# Fitting an antibody Fv to a DUF3221 protein

The chemical problem at this site was to cover exposed hydrophobic side chains without stranding the polar groups among them. The target, a DUF3221 domain-containing protein from Eubacteriales, presented strands, loops and a short helix where aliphatic and aromatic residues sat beside charges and amides. Burying the former generally pays, while the latter need hydrogen bond partners once water is displaced.

Target sequence: MKCCSYKKGIIVEINKDISDEFIFITIAEDVNNIYTFVRLVYSNATIILDCEYNEISVEQLDLGDTVFVYHSNIMTMSIPPQTQAYIIEVK

Starting Fv: VH: QVQLVQSGAEVKKPGSSVKVSCKASGYTFNSKIFEWVRQAPGQGLEWMGIIFSFLGYTDYNQRFKGRVTITADESTSTAYMELSSLRSEDTAVYYCARLQLSGGIYSDLWGQGTLVTVSS VL: DIVMTQTPLSLSVTPGQPASISCRSSQSRPEDGNEPIIHWYLQKPGQSPQLLIYEISNRASGVPDRFSGSGSGTDFTLKISRVEAEDVGVYYCMQIFYIPSTFGQGTKLEIK

Folding the sequences together gives this model.
């Protein structure tokens, strides 16, 4: 019964500089409240869909995009919490 | 190298306005969230406000009572802080700083500061 | 507004000796149970502030390991295990968990 968790938010940071393998995407449910921020790990296994459910590349994500994210049930205890992204749907 | 470069020092009369610029440069600019902080001579640091430039979202320290306006120009990677109805107490060095969200939430990059002198 | 109270406001230290600076916030964030976000900055004479410690205890890049931060609740501490001449300046704690973000009054560190 454990599949994944779901979250919505606005992309507030995209960082490609920390890792050659991963891209880190921070989303905020409420930009006024830093405790709603979550850092998503994008990998080559992550699927990104546009609003018509076509697969798109991570390079097509922009700051300010609203996304719906299916992610791992495992989250780090960091600030912001970090988790693996499985599917990112751009609204 | 990533840098924040601010506009030069200004001398202003009471009741006027000042607009300080802060240009971000560098090959990779992963965060477009900017804060403004000021420091009166011999005094501590005072937070003025923040902008999420890509959203146009701003929030301000209410002690300035609407005298501060923070804006950004995405095409030039430049943030601006405008302070109106200047008083002698507004004499200070004004700093911009970049807030980053990777590996933590903190401002790791600061501009060189802009001295604004308000004198009659 | 959250008031950040630093003690002492001035500190005179013999080189090689330890230093300790306290910072107290006027409140925590009890509704959420979230850890407060507290940073420490050093402003050397004539320079912009530079980040030393972020999120209570994490050293910023390039900061020597003689600097450490700790604390919880409303009480936070910056420690320098062995003060060196290059450590001279004003130290500020900062909170960012409530708007407006606020700084402590600053602690001036001098060499005896």

All structures and changes in binding were computed, and none was checked by experiment. Binder residues are marked VH or VL, and numbering is sequential along each chain instead of following an antibody scheme. Each variant was made from the best design so far, called the reference, and its mutations were dropped unless it replaced that reference.

## 1. VH N30M, VH S102N and VL N34F

VH N30 in CDR-H1 touched target N15 and hydrogen bonded to D17. VH S102 in CDR-H3 hydrogen bonded to target E13 and N15, while VL N34 in CDR-L1 lay against target Y35.

This variant was predicted to bind the target far worse. It could not be placed reliably, so its contacts were unknown. Disturbing the hydrogen bonds of both VH loops was a plausible cause.

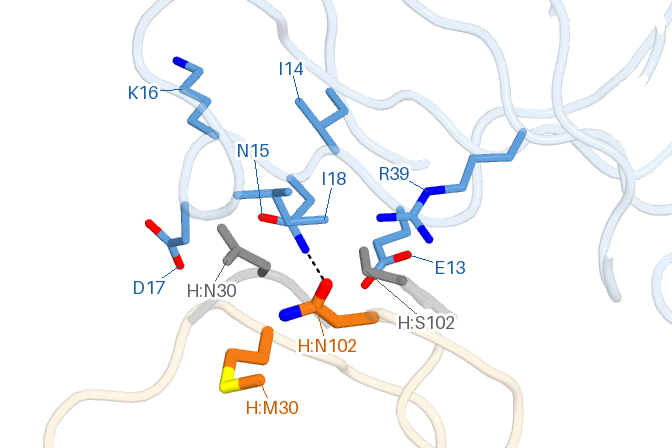
VH S102N and N30M near target E13, N15 and D17, with old side chains gray, new ones orange and target residues blue. These views use one predicted model apiece and draw its polar contacts as dashes; a bond that most other predictions lack is treated as absent in the text.

## 2. VH K32I, VL R29M and VL N34I

VH K32 in CDR-H1 rested against target L63, and VL R29 and N34 in CDR-L1 both met target Y35.

With these mutations in place, modelled engagement was far poorer than for the reference, and no dependable complex emerged. Each swap removed a polar group, suggesting that a hydrophobic neighbour was not enough reason to make a loop greasier.

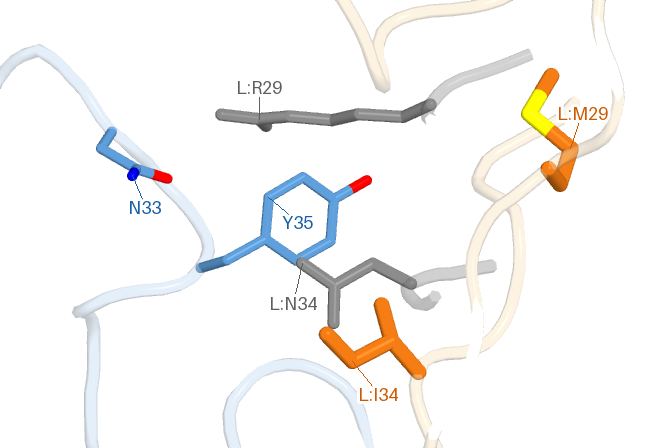
VL N34I and R29M beside target N33 and Y35.

## 3. VH T28I, L55R and L101E

VH T28 in CDR-H1 had no lasting contact, and VH L55 in CDR-H2 touched target I10. VH L101 in CDR-H3 nestled among target V12, E13, T26 and F37, with backbone hydrogen bonds to E13 and R39.

Basically, the trio pushed predicted binding sharply downward. The binding mode was uncertain, but a carboxylate in a largely nonpolar spot beside target E13 was a likely liability.

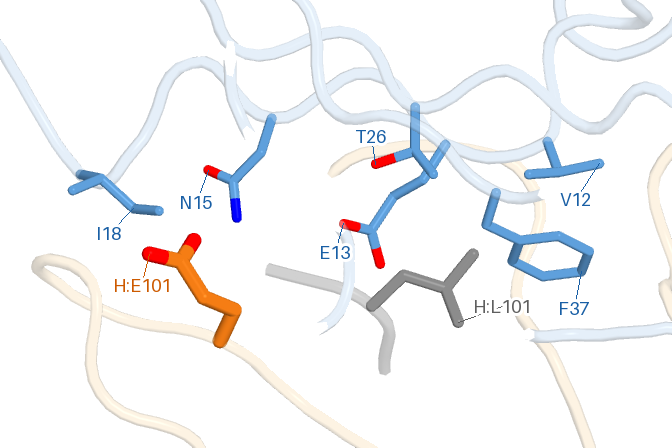
VH L101E overlaid on the earlier pose, among target V12, E13, T26 and F37.

## 4. VH S102L, VH G104F and VL I37W

VH S102 bonded to target E13 and N15, and nearby VH G104 grazed target R39 and I79. VL I37 in CDR-L1 contacted target I34, Y35 and I79.

Computed affinity afterward stood far below that of the reference, with no trustworthy pose. All three side chains grew, so crowding may have compounded the loss of the serine hydroxyl.

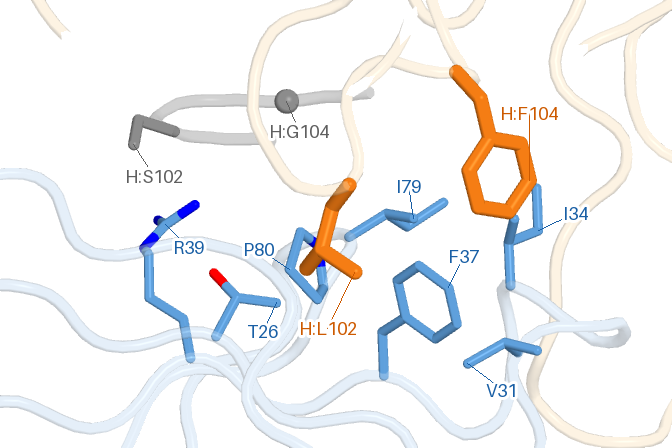
VH S102L and G104F overlaid on the earlier pose, near target F37, R39 and I79.

## 5. VH F52Y, Y57E and S102M

In CDR-H2, VH F52 covered target V12 and V31, while VH Y57 lay against target V31 and N32 and hydrogen bonded to the latter. VH S102 held target E13 and N15.

This entry was a predicted regression from the reference. Its geometry was unresolved, though it may have suffered from adding polarity over the valines while removing a hydroxyl from the polar patch.

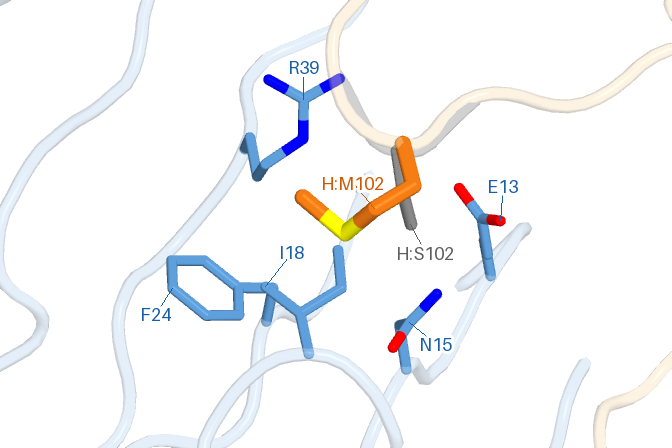
VH S102M near target E13, N15 and R39.

## 6. VH K32R, VL E35Q and VL Y98K

VH K32 touched target L63, and VL E35 in CDR-L1 made a backbone hydrogen bond to target Y35. VL Y98 in CDR-L3 had no consistent partner.

In summary, the prediction was an improvement, and all three mutations entered the reference. VH R32 and VL Q35 kept the old contacts, VL K98 remained free, and VH I105 in CDR-H3 additionally reached target I79. A more positive binder may have suited this acidic target, but no single mutation could be credited.

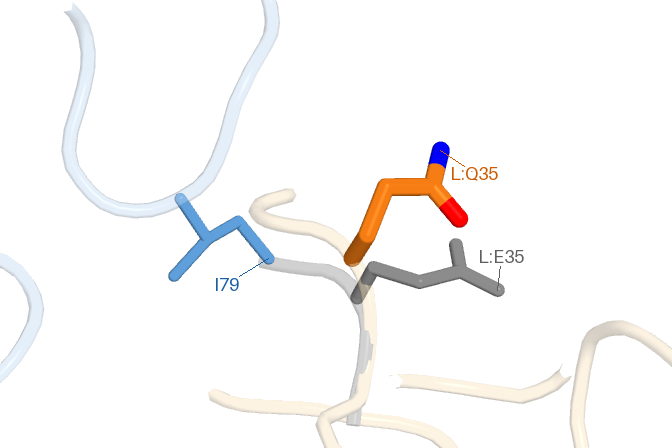
VL E35Q shown with target I79.

## 7. VH F54Y, VH L101E and VL I96F

VH F54 in CDR-H2 sat against target V12, L63 and G64. VH L101 occupied the patch around target V12 and F37, and VL I96 in CDR-L3 touched target I34.

The variant was expected to bind far worse, and its position on the target was unclear. Burying glutamate was again suspect, although either enlarged aromatic side chain could also have fitted poorly.

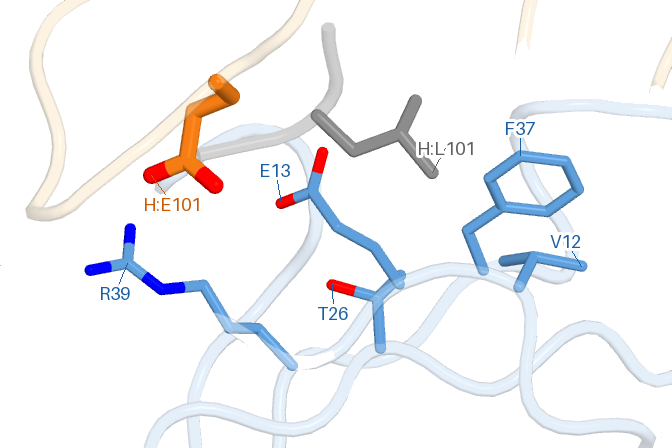
VH L101E superimposed on the earlier pose, with target V12, E13, F37 and R39.

## 8. VH L101K, VH S102I and VL I96F

VH L101 and S102 both gripped target E13 through backbone hydrogen bonds, with the serine also bonding to target N15. VL I96 met target I34.

With these changes in place, the target was engaged far less well in the prediction, and no credible pose resulted. Lysine might seem a good partner for target E13, but burying its charge could have cost more than pairing returned. The accompanying mutations left that unproven.

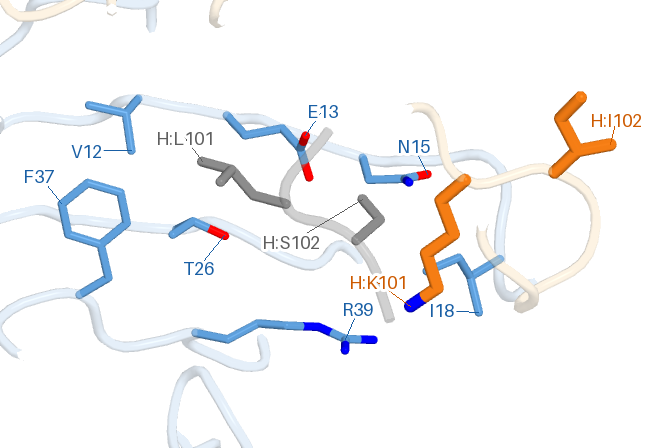
VH L101K and S102I overlaid on the earlier pose, near target V12, E13 and N15.

## 9. VH S31Y, VH Y57N and VL P30V

VH S31 in CDR-H1 touched target E13, VH Y57 engaged target V31 and N32, and VL P30 in CDR-L1 leaned on target Y35.

Basically, this set moved computed binding downward. VH Y31 and VL V30 made no stable contacts, VH N57 kept only target V31, and VH I105 lost target I79. The interface had thinned in several places, with asparagine perhaps too short to reach target N32.

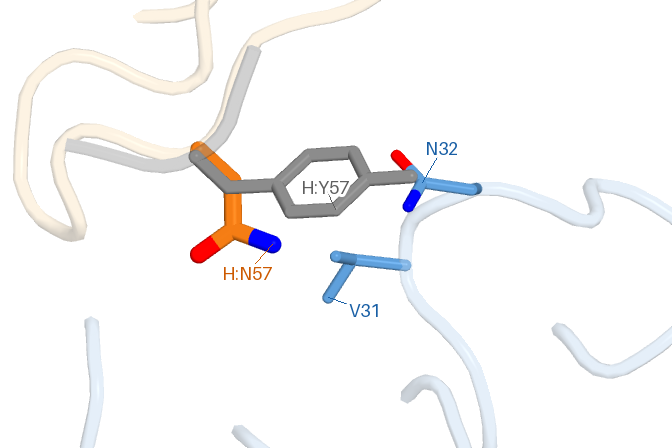
VH Y57N beside target V31 and N32.

## 10. VL F97H

VL F97 in CDR-L3 rested against target Y35.

Predicted affinity after the mutation stood above that of the reference, so it was carried forward. Histidine kept the contact with target Y35, while VH F52 lost one with target F37. The contacts did not explain the gain, though a smaller, more polar ring may have suited a partly exposed position.

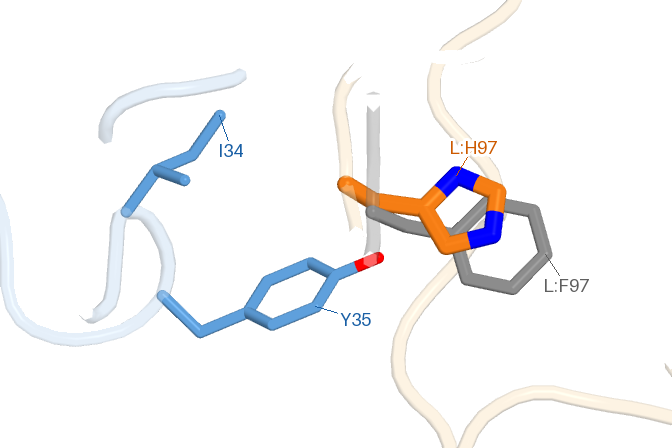
VL F97H beside target I34 and Y35.

## 11. VL P36Y

VL P36 in CDR-L1 only brushed target Y35.

The entry came out as a computed regression from the reference. Tyrosine found no regular partner on the target, so the loop may have given up proline's backbone restraint for nothing in return.

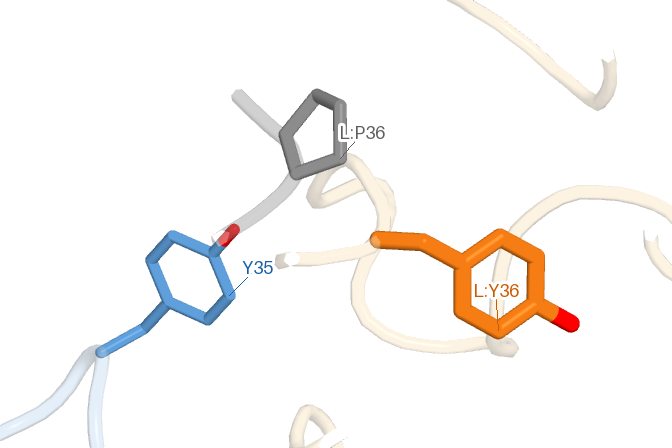
VL P36Y near target Y35.

## 12. VH F54W

The ring of VH F54 lay across target V12, L63 and G64.

The summary here was a large predicted setback, with no well-defined complex. Since tryptophan is also aromatic and largely nonpolar, this lone mutation pointed to shape: the larger indole probably did not fit where the phenyl ring had.

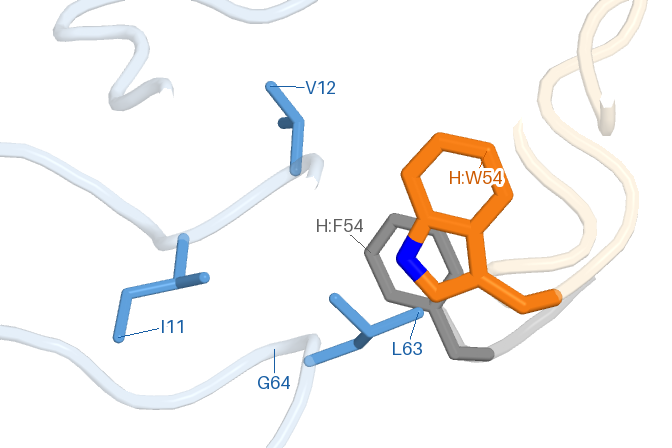
VH F54W with target V12, L63 and G64.

## 13. VH Y57E, L101G and G103Q

VH Y57 contacted target V31 and N32, and VH L101 covered target V12, E13, T26 and F37. VH G103 in CDR-H3 skimmed target R39.

The variant was modelled as binding far worse and had no settled orientation. Removing the leucine side chain probably left a gap at the centre of the interface, and losing the tyrosine ring may have added to the damage.

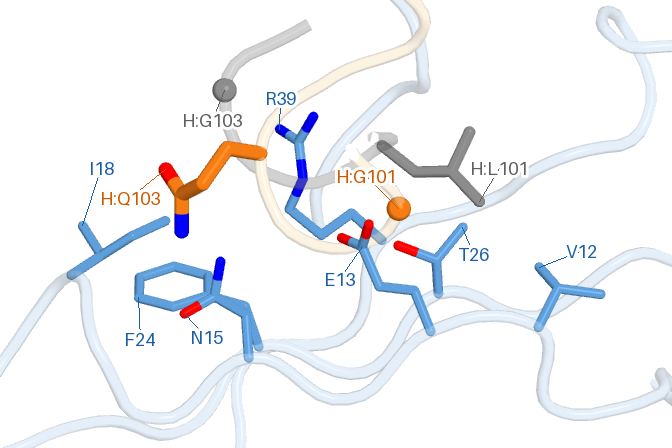
VH L101G and G103Q overlaid on the earlier pose, near target V12, E13, T26 and R39.

## 14. VL P36L

VL P36 still made only glancing contact with target Y35.

With leucine in place, predicted engagement was worse than for the reference. VL L36 and R29 now touched target Y35, VL I37 made a backbone hydrogen bond to it, and VL E31 bonded to target N33. However, VH L101 lost its backbone bond to target E13 and its contact with T26, and VH S102 packed less against target N15. In this background, the VL gains seemingly came at the expense of CDR-H3 seating.

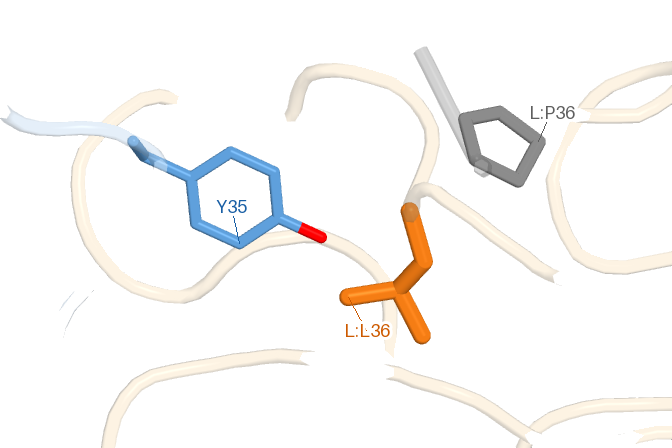
VL P36L near target Y35.

## 15. VH S31G, F52I and F54Y

VH S31 touched target E13, while VH F52 and F54 together covered target V12, V31, L63 and G64.

Basically, these mutations drove expected binding steeply downward. No reliable structure was available to explain it, but altering both phenylalanines plausibly spoiled the fit around target V12.

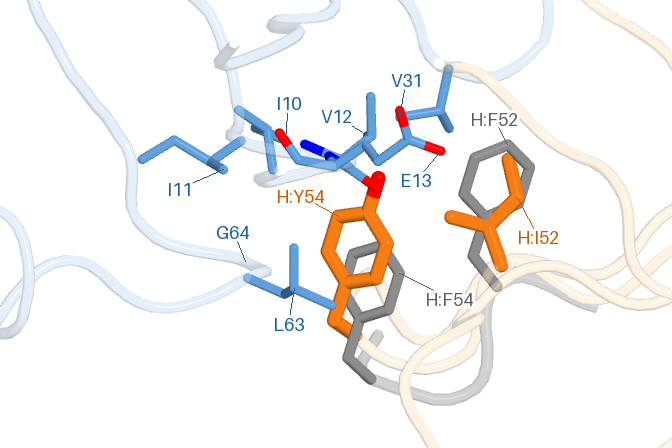
VH F54Y and F52I overlaid on the earlier pose, with target V12, V31, L63 and G64.

## 16. VH G103S, VL P36L and VL P100R

VH G103 lightly touched target R39, as VL P36 did target Y35. VL P100 in CDR-L3 had no persistent contact.

Computed affinity stood far above that of the reference, and all three mutations were kept. VH S103 still only grazed target R39, and neither new VL residue held the target. Elsewhere, VH F52 gained target F37, VH L55 gained target V31, and VL R29 met target Y35. VL N34 and Q35 let go of that tyrosine, and VH Y57 lost its hydrogen bond to target N32.

The benefit was probably indirect, through loop shape or charge. Since VL P36L alone had been unfavourable, the other mutations or the combination presumably mattered.

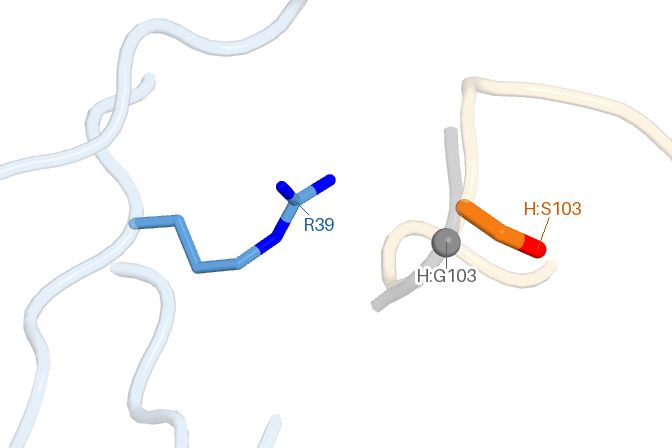
VH G103S beside target R39.

## 17. VL I99M

VL I99 in CDR-L3 sat against target N32.

This entry was a large predicted regression from the reference. Methionine reached target N32, I34 and F37, and VL R29 gained a hydrogen bond to target Y35, but VH L55 lost target V31. These contacts hardly explained so large a drop. Replacing a branched side chain with a flexible one may have loosened the loop.

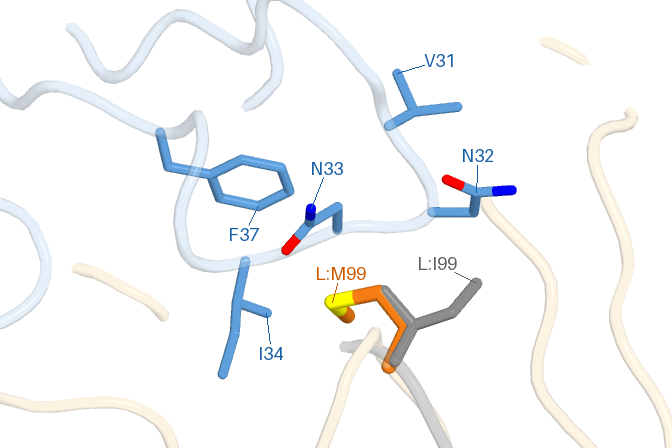
VL I99M among target N32, I34 and F37.

## 18. VH F52I, VL R29I and VL I37A

VH F52 spanned target V12, V31 and F37. VL R29 touched target Y35, and VL I37 bridged target I34 and I79.

In summary, the model gave a major setback. VH I52 kept only target V31, VL I29 disengaged, and VL A37 scarcely reached target I79. VH L101 also lost its backbone bond to target R39. VL H97 and K98 picked up target Y35, the histidine with a hydrogen bond, but this apparently could not replace the lost hydrophobic coverage.

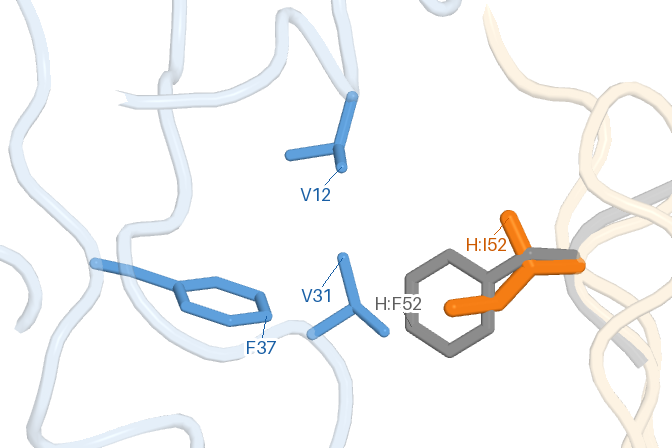
VH F52I with target V12, V31 and F37.

## The final design and what the target wants

Variant 16 was the best overall and was predicted to bind far better than the start, with a confidently modelled interface. It carried VH K32R and G103S, plus VL E35Q, P36L, F97H, Y98K and P100R.

Final Fv: VH: QVQLVQSGAEVKKPGSSVKVSCKASGYTFNSRIFEWVRQAPGQGLEWMGIIFSFLGYTDYNQRFKGRVTITADESTSTAYMELSSLRSEDTAVYYCARLQLSSGIYSDLWGQGTLVTVSS VL: DIVMTQTPLSLSVTPGQPASISCRSSQSRPEDGNQLIIHWYLQKPGQSPQLLIYEISNRASGVPDRFSGSGSGTDFTLKISRVEAEDVGVYYCMQIHKIRSTFGQGTKLEIK

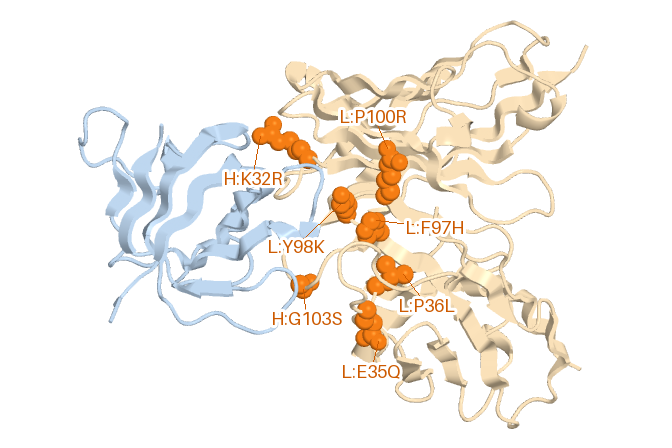
The final complex, with the target pale blue, the binder pale orange and side chains that differ from the start as orange spheres.

The predictions favoured keeping the original VH core. That meant leucine at VH 101 against target V12, T26 and F37, and a small hydrogen bonding serine at VH 102 for target E13 and N15, with backbone bonds to E13 and R39. Phenylalanines at VH 52 and 54, supported by VH L55 and Y57, covered the adjoining hydrophobic surface, and VH N30 supplied an amide for target D17. Isoleucines suited VH 105 and VL 37, over target I34 and I79, and VL 99 beside target N32. Of these preferences, only VH 54 and VL 99 were tested singly.

The predicted gains came around that core, from histidine at VL 97 and from combinations that added positive charge. The models disfavoured tryptophan at VH 54, methionine at VL 99, and every combination that put a charge or glycine at VH 101 or enlarged VH 102. Extra contacts with target Y35 were a poor trade whenever the central VH contacts suffered.